A nanobody against a Micrococcales sigma-70 region 2 domain protein

The target is an RNA polymerase sigma-70 region 2 domain-containing protein from Micrococcales.

Target sequence: MSTDNEIIERSRESPGAFAEVFDRHARTVHRYAARRLDAGVADDVMSETFLVAFERRTAFDGSANALPWLLGIATNLIKKHAPLEARAWKGNFQC

Starting nanobody, numbered sequentially along the chain: QVQLVESGGGLVQAGGSLRLSCAASGSISSIDAMGWYRQAPGKQREVVATSLGAGLTLYADSVKGRFTISRDNDKNTVDLQMNNLKPEDTADYYCRAEVASRSSGDQSYWGQGTQVTVSS

In silico complex, binder last:
Amino acid sequence: MSTDNEIIERSRESPGAFAEVFDRHARTVHRYAARRLDAGVADDVMSETFLVAFERRTAFDGSANALPWLLGIATNLIKKHAPLEARAWKGNFQC
Amino acid sequence: QVQLVESGGGLVQAGGSLRLSCAASGSISSIDAMGWYRQAPGKQREVVATSLGAGLTLYADSVKGRFTISRDNDKNTVDLQMNNLKPEDTADYYCRAEVASRSSGDQSYWGQGTQVTVSS
């Protein structure tokens, strides 16, 4: 089984190979976003996480596991959304 | 050695729809990924959607659910169906094709762009 680094390096020559990174990690990235956002928004964040990762694949640091990198991207995207958790908490009168 | 020609841009009212099309010609057998990008005045070019192997399509979160990328390998086209358009979708839209190559350099080709204007 190829490491994530091996797949991402191959995707520099064969861009379509990047789909294997998606297949490995999409569910985990989605669950990460869904803990913080509504399910529909979480799906959008998951999709854009992999789009950003694909665009930046030449800057990947060579780690055998790409998940921390993907979750870093997802975290930045989550921050750009208005936090639904914060909006839901505005009905809560406790600090 | 790949040429890309976009079409389908224009002026449309907010809430409306447009379909962009990108036709590829030349050494097209090496095309491995195709996508749509956009650039609004004064902003950096951003990826909108990409079509990768195995039927995988990925979208920017600002367009997901409204835009659909589709690829026709028989016609060598990639289309972008844009529904429920908003003024912030106003931009020049560019088609990009990335080719499989042994070189690690820039292996992509770009179309000339087609302008989309969404009026409120």

All structures and binding outcomes here are computed predictions, and none has been measured in an experiment.

The first mutant swaps Ser104 to Arg and Gly105 to Asp in the nanobody's CDR3, and it ranks better than the starting design. Neither original residue has a lasting contact with the target. Arg104 now forms a salt bridge with target Glu9 and lies against target Arg12, despite their like charges, while Asp105 finds no partner. The bridge may explain the gain, though the swaps are not tested separately. This mutant becomes the parent, the design on which further swaps are made.

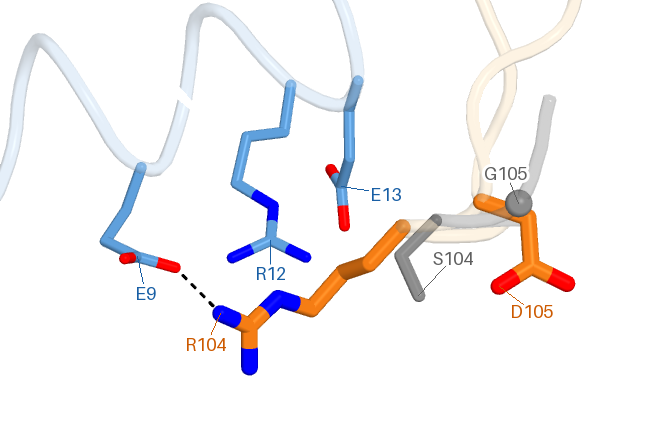
Ser104 to Arg and Gly105 to Asp near target Glu9, Arg12 and Glu13, with old side chains gray, new ones orange and target residues blue. Here and below, any dashes link polar atoms that lie close in one sampled model; the text counts only contacts that most of the models share.

Swapping Ser103 to Gly, also in CDR3, lowers predicted affinity. The serine only brushes target Arg12 and Glu13, and glycine still brushes Glu13, but neighboring Arg104 loses its bridge to target Glu9. A more flexible loop may hold that arginine less well. The parent stays.

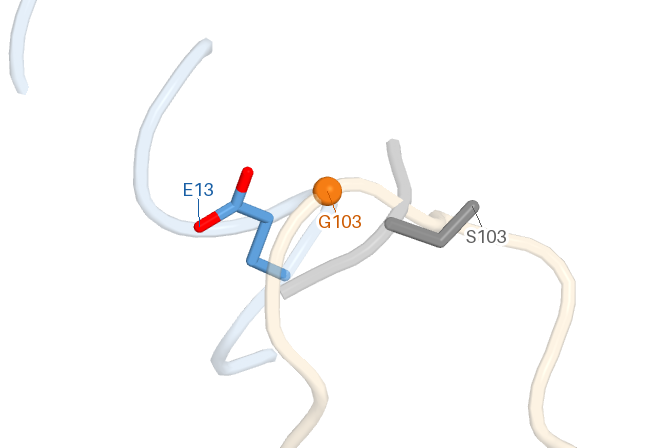
Ser103 to Gly beside target Glu13.

Leu56 to Phe in CDR2, with Ser101 to Tyr in CDR3, ranks far worse and is dropped. In the parent, Leu56 rests on target Ala19 and Phe22, and Ser101 makes a backbone-to-backbone hydrogen bond with target Glu13. The mutant cannot be placed reliably on the target, so it is unclear which larger side chain is at fault.

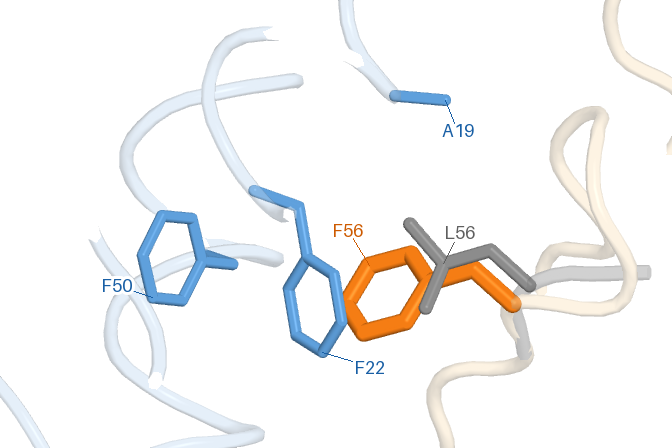
Leu56 to Phe with target Ala19, Phe22 and Phe50.

Asp106 to Ala in CDR3 is predicted to strengthen binding. The aspartate has no stable contact, whereas alanine sits against target Pro15 and its backbone hydrogen-bonds to that of target Arg12. The nanobody's Asp105 also gains a salt bridge with Arg12. A small, uncharged side chain appears to let the loop settle against the target, and this mutant is the new parent.

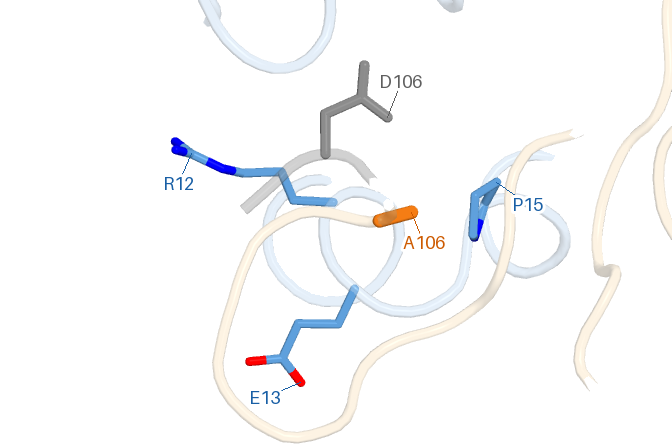
Asp106 to Ala with target Arg12, Glu13 and Pro15.

With Tyr59 swapped to Arg in CDR2, the design ranks worse. The hydrogen bond to target Ser47 survives, since it comes from the nanobody's backbone. Framework Lys64, however, loses its salt bridge with target Asp43 and its contact with Ser47, perhaps displaced by the new positive charge nearby. Tyr59 is kept.

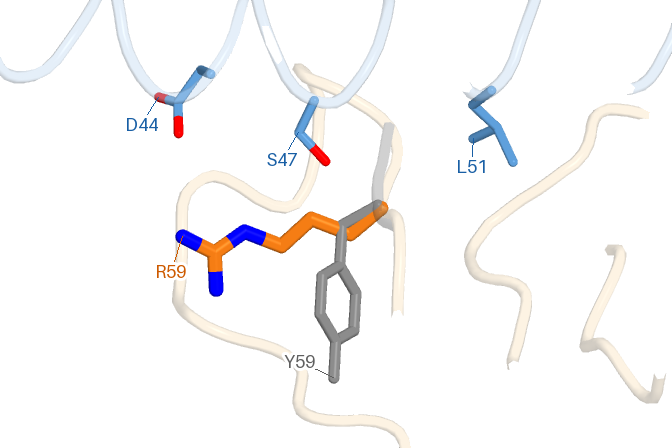
Tyr59 to Arg with target Asp44, Ser47 and Leu51.

Changing both Asp105 and Ala106 to Ser is expected to reduce affinity. Ser106 preserves the backbone bond to target Arg12 and the contact with target Pro15. Ser105 merely grazes Arg12, where the aspartate forms a salt bridge. Losing that charge pair is the likelier cause, although the swaps come together, and neither is kept.

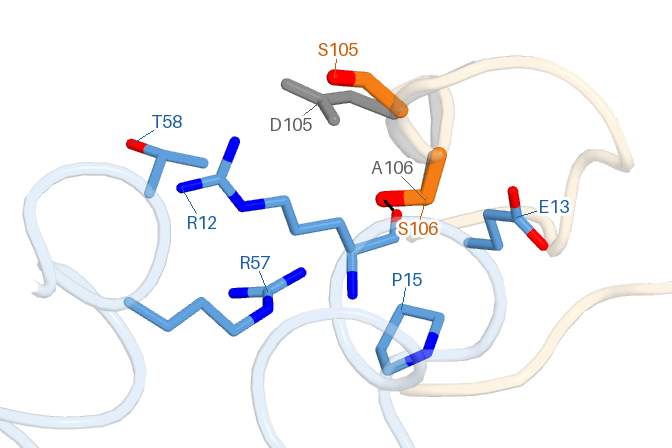
Asp105 to Ser and Ala106 to Ser with target Arg12, Pro15 and Arg57.

The CDR2 pair Leu52 to Val and Leu56 to Phe ranks below the parent. Leu52 lies against target Phe18 and Phe54, and the shorter valine keeps Phe54 but trades Phe18 for Pro15 and Gly16. Phe56 still covers target Ala19 and Phe22, yet the nanobody's Leu58 loses touch with Phe22. Both swaps are hydrophobic, which suggests that shape matters on this aromatic patch too. The leucines stay.

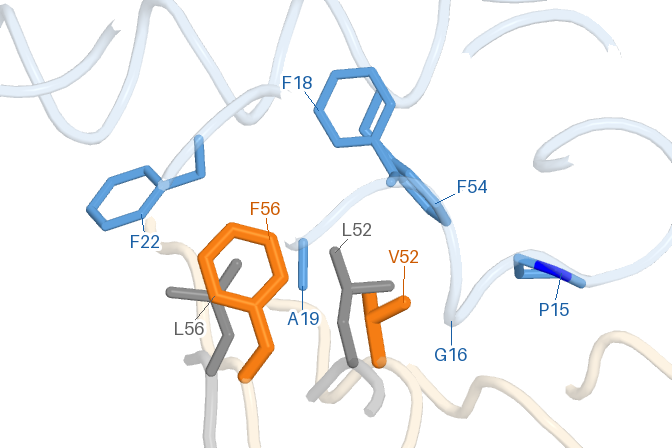
Leu52 to Val and Leu56 to Phe with target Pro15, Phe18, Ala19, Phe22 and Phe54.

Predicted affinity is far lower for Asp32 to Asn in CDR1 combined with Leu56 to Ser. In the parent, Asp32 touches target Pro15 and hydrogen-bonds to target Ser14 and the backbone of Gly16. It sits at the start of a target helix, where exposed backbone amides suit a negative charge. The mutant removes that charge along with the hydrophobic bulk of Leu56, yields no trustworthy complex, and is set aside.

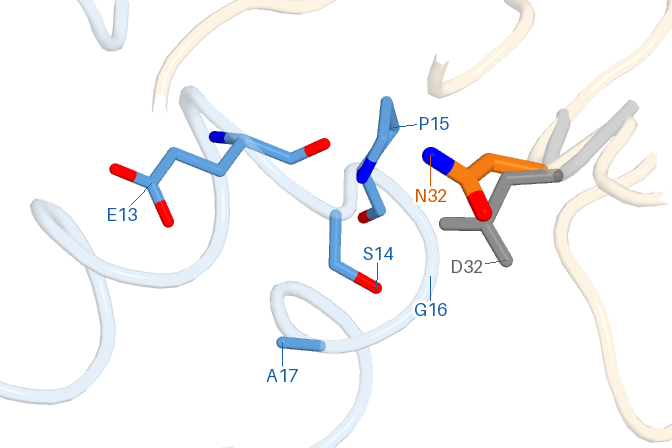
Asp32 to Asn, overlaid on the parent's pose, with target Ser14, Pro15 and Gly16.

Asp32 to Arg together with Leu52 to Ser ranks far worse, and no dependable binding mode emerges. Arginine cannot accept hydrogen bonds at the helix start as aspartate does, and serine offers little surface to target Phe18 and Phe54. Either change could be responsible, and the parent is unchanged.

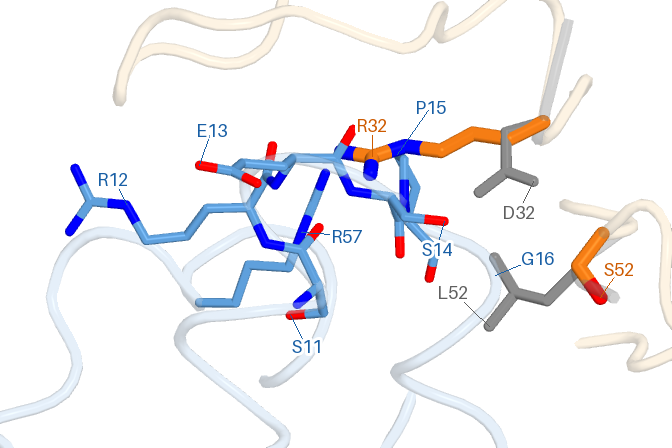
Asp32 to Arg and Leu52 to Ser, overlaid on the parent's pose, with target Ser14, Pro15, Gly16 and Arg57.

At the base of CDR3, Arg96 to His is predicted to weaken binding. Arginine forms a salt bridge with target Glu55. Histidine, shorter and mostly neutral, holds no contact with the target, so Arg96 is retained.

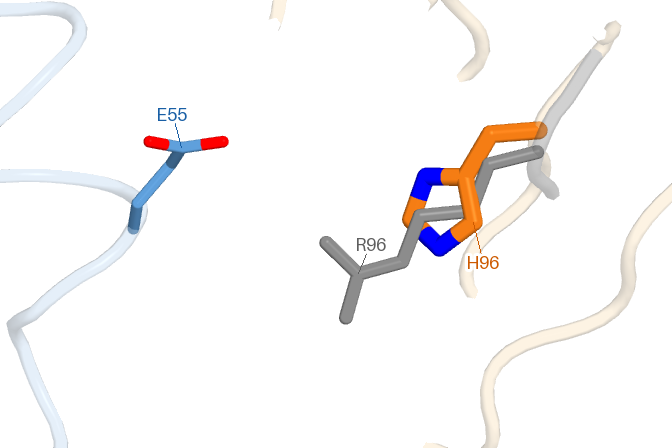
Arg96 to His near target Glu55.

A mutant carrying Leu52 to Asp and, in CDR3, Glu98 to Tyr ranks far below the parent and is discarded. Its position on the target is uncertain. The first swap puts a charge where leucine meets target Phe18 and Phe54, and the second removes a glutamate that touches target Pro15 and pairs with target Arg57. Both are plausible costs, but they cannot be separated.

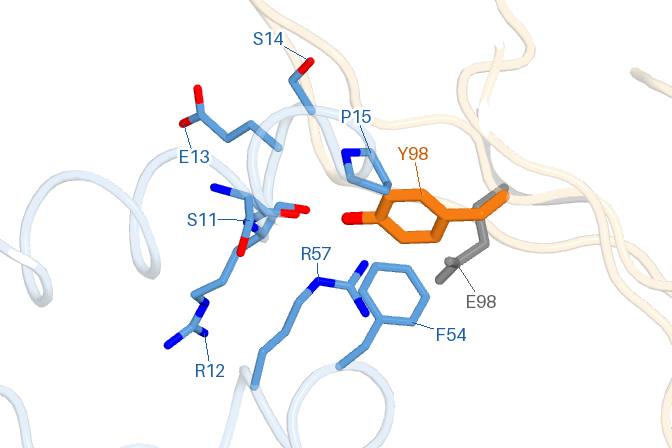
Glu98 to Tyr, overlaid on the parent's pose, with target Pro15, Phe54 and Arg57.

Leu52 to Val with Leu58 to Lys is expected to reduce affinity greatly. In the parent, CDR2's Leu58 nestles among target Phe22, Phe50 and Leu51, a poor setting for a charged amine. The modelled complex is unreliable. Since the earlier mutant with Val52 still docks, suspicion falls mainly on the lysine. Neither swap is carried forward.

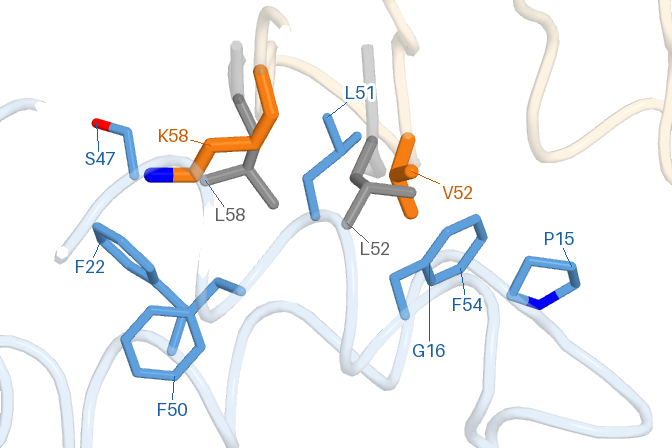
Leu52 to Val and Leu58 to Lys with target Phe22, Phe50, Leu51 and Phe54.

On its own, Leu56 to Ser ranks far worse. Serine only skims target Ala19 and Asp23, and the contact with target Phe22 is gone. The nanobody's Leu52 picks up Ala19, but evidently does not compensate. This single swap points to a need for hydrophobic bulk at position 56, and it could account for much of the earlier loss alongside Asn32. The parent stands.

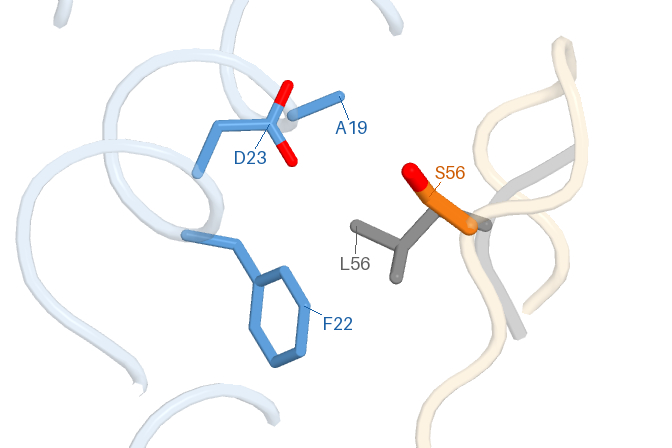
Leu56 to Ser with target Ala19, Phe22 and Asp23.

Asp32 to Gly plus Asp105 to Arg gives much lower predicted affinity, with no convincing placement on the target. Glycine has no side chain to bond with target Ser14 and Gly16, and Arg105 would face target Arg12 with a like charge in place of an opposite one. The share of each is unknown, and both aspartates remain.

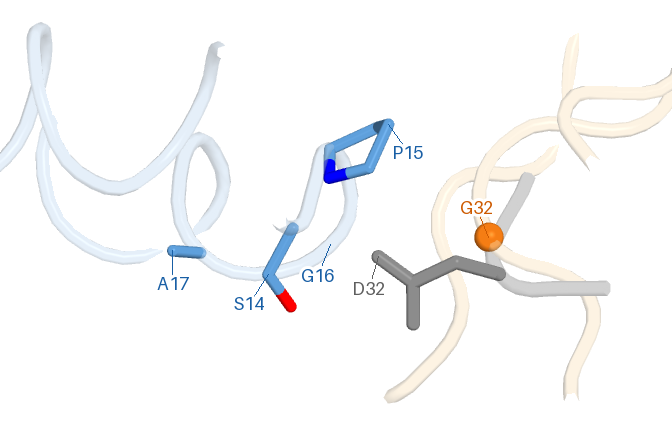
Asp32 to Gly, overlaid on the parent's pose, with target Ser14, Pro15 and Gly16.

Arg96 to Ser ranks worse and is not kept. Like histidine, serine gives up the salt bridge with target Glu55 and puts nothing in its place. The two results suggest that this position needs reach and positive charge.

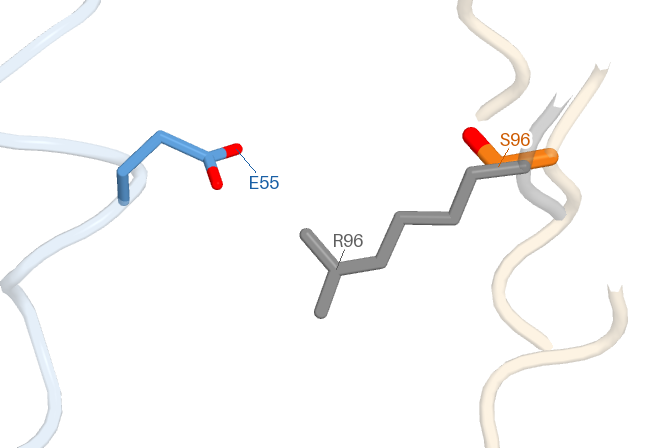
Arg96 to Ser near target Glu55.

Ala54 to Ser in CDR2, with Ser101 to Arg in CDR3, is expected to enhance affinity. Ala54 has no settled contact, while Ser54 lightly touches target Gly16 and Ala19. Arg101 keeps the backbone bond to target Glu13 without adding a salt bridge. Elsewhere, the nanobody's Leu52 gains target Ala19, its Ser103 gains a backbone hydrogen bond to Glu13, and its Asp32 loses close contact with target Ser14. Both loops may seat more snugly, but neither swap can be credited alone. This mutant becomes the parent.

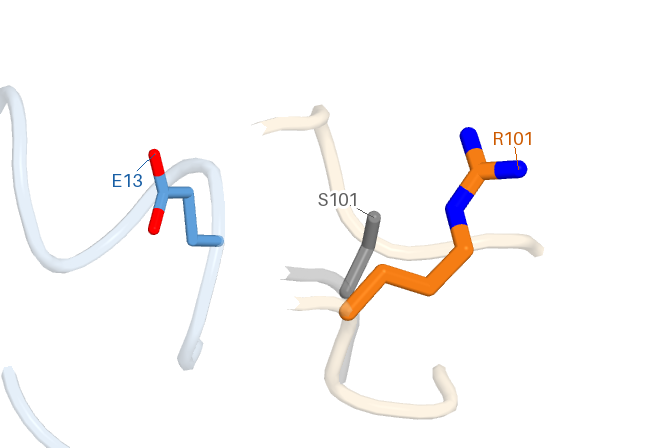
Ser101 to Arg beside target Glu13.

Swapping Leu58 to Tyr is predicted to weaken binding severely, and the mutant has no reliable docked arrangement. The space that leucine fills between target Phe22, Phe50 and Leu51 may be too tight for a ring, or too nonpolar for its hydroxyl. Leu58 stays.

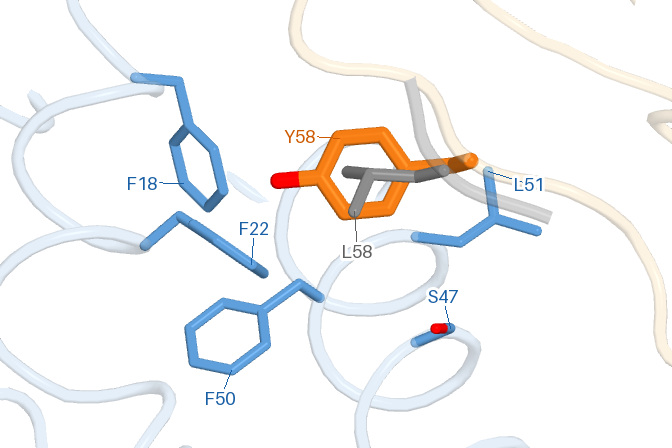
Leu58 to Tyr with target Phe22, Phe50 and Leu51.

Ser54 to Arg with Tyr59 to Arg ranks worse than the parent. Arg54 gains a salt bridge with target Asp23, and Arg59 keeps the backbone bond to target Ser47. But the nanobody's Leu52 loses target Ala19, and Lys64 again loses target Asp43 and Ser47, as it does with Arg59 alone. Any benefit from the new bridge seems to be outweighed, and the pair is dropped.

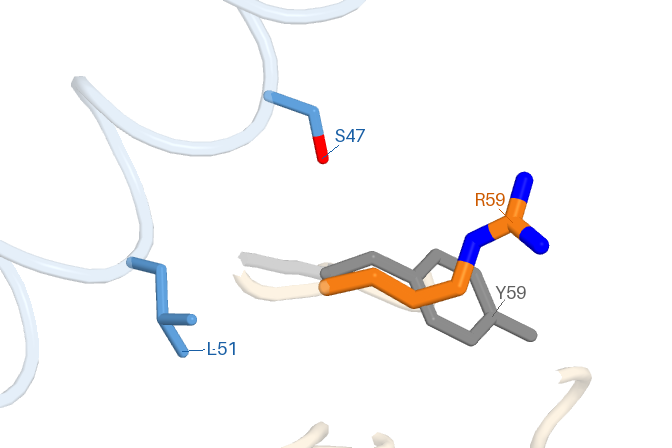
Tyr59 to Arg with target Ser47 and Leu51.

The best design overall is that last parent, which ranks far better than the start and has a confidently predicted interface. It carries Ala54 to Ser, Ser101 to Arg, Ser104 to Arg, Gly105 to Asp and Asp106 to Ala.

Final sequence: QVQLVESGGGLVQAGGSLRLSCAASGSISSIDAMGWYRQAPGKQREVVATSLGSGLTLYADSVKGRFTISRDNDKNTVDLQMNNLKPEDTADYYCRAEVARRSRDAQSYWGQGTQVTVSS

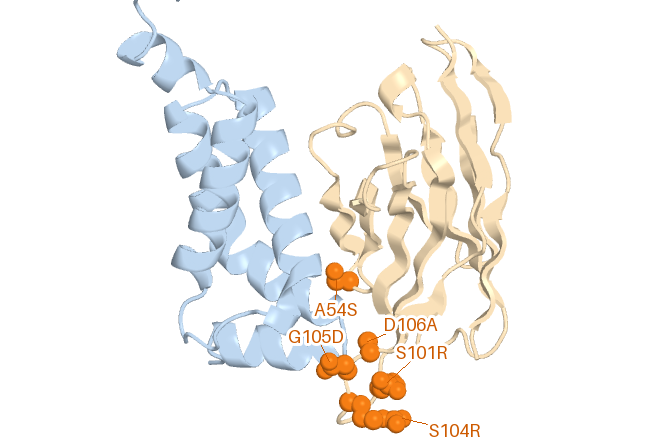
The whole final complex, with the target pale blue, the nanobody pale orange and side chains that differ from the start as orange spheres.

The predictions favor a hydrophobic CDR2 center, with leucines at nanobody positions 52, 56 and 58 covering target Phe18, Ala19, Phe22, Phe50, Leu51 and Phe54. The single swaps argue most clearly against a small polar residue at 56 and tyrosine at 58. Position 52 changes only in pairs, but every such mutant ranks worse.

Around that center, they favor matched charges: nanobody Arg96 with target Glu55, Glu98 with target Arg57, Asp105 with target Arg12, and Lys64 with target Asp43 and Asp44. They also support Asp32 at the helix start by target Gly16. Of these positions, only 96 is tested alone. Arginine at 59 is best avoided, as it appears to unsettle Lys64.

In CDR3, the predictions favor backbone hydrogen bonds to target Arg12 and Glu13, serine over glycine at 103, and a small neutral residue such as alanine at 106 against target Pro15. Arg104's bridge to target Glu9 does not persist in the final model, so it is a less certain feature to build on than this close backbone fit.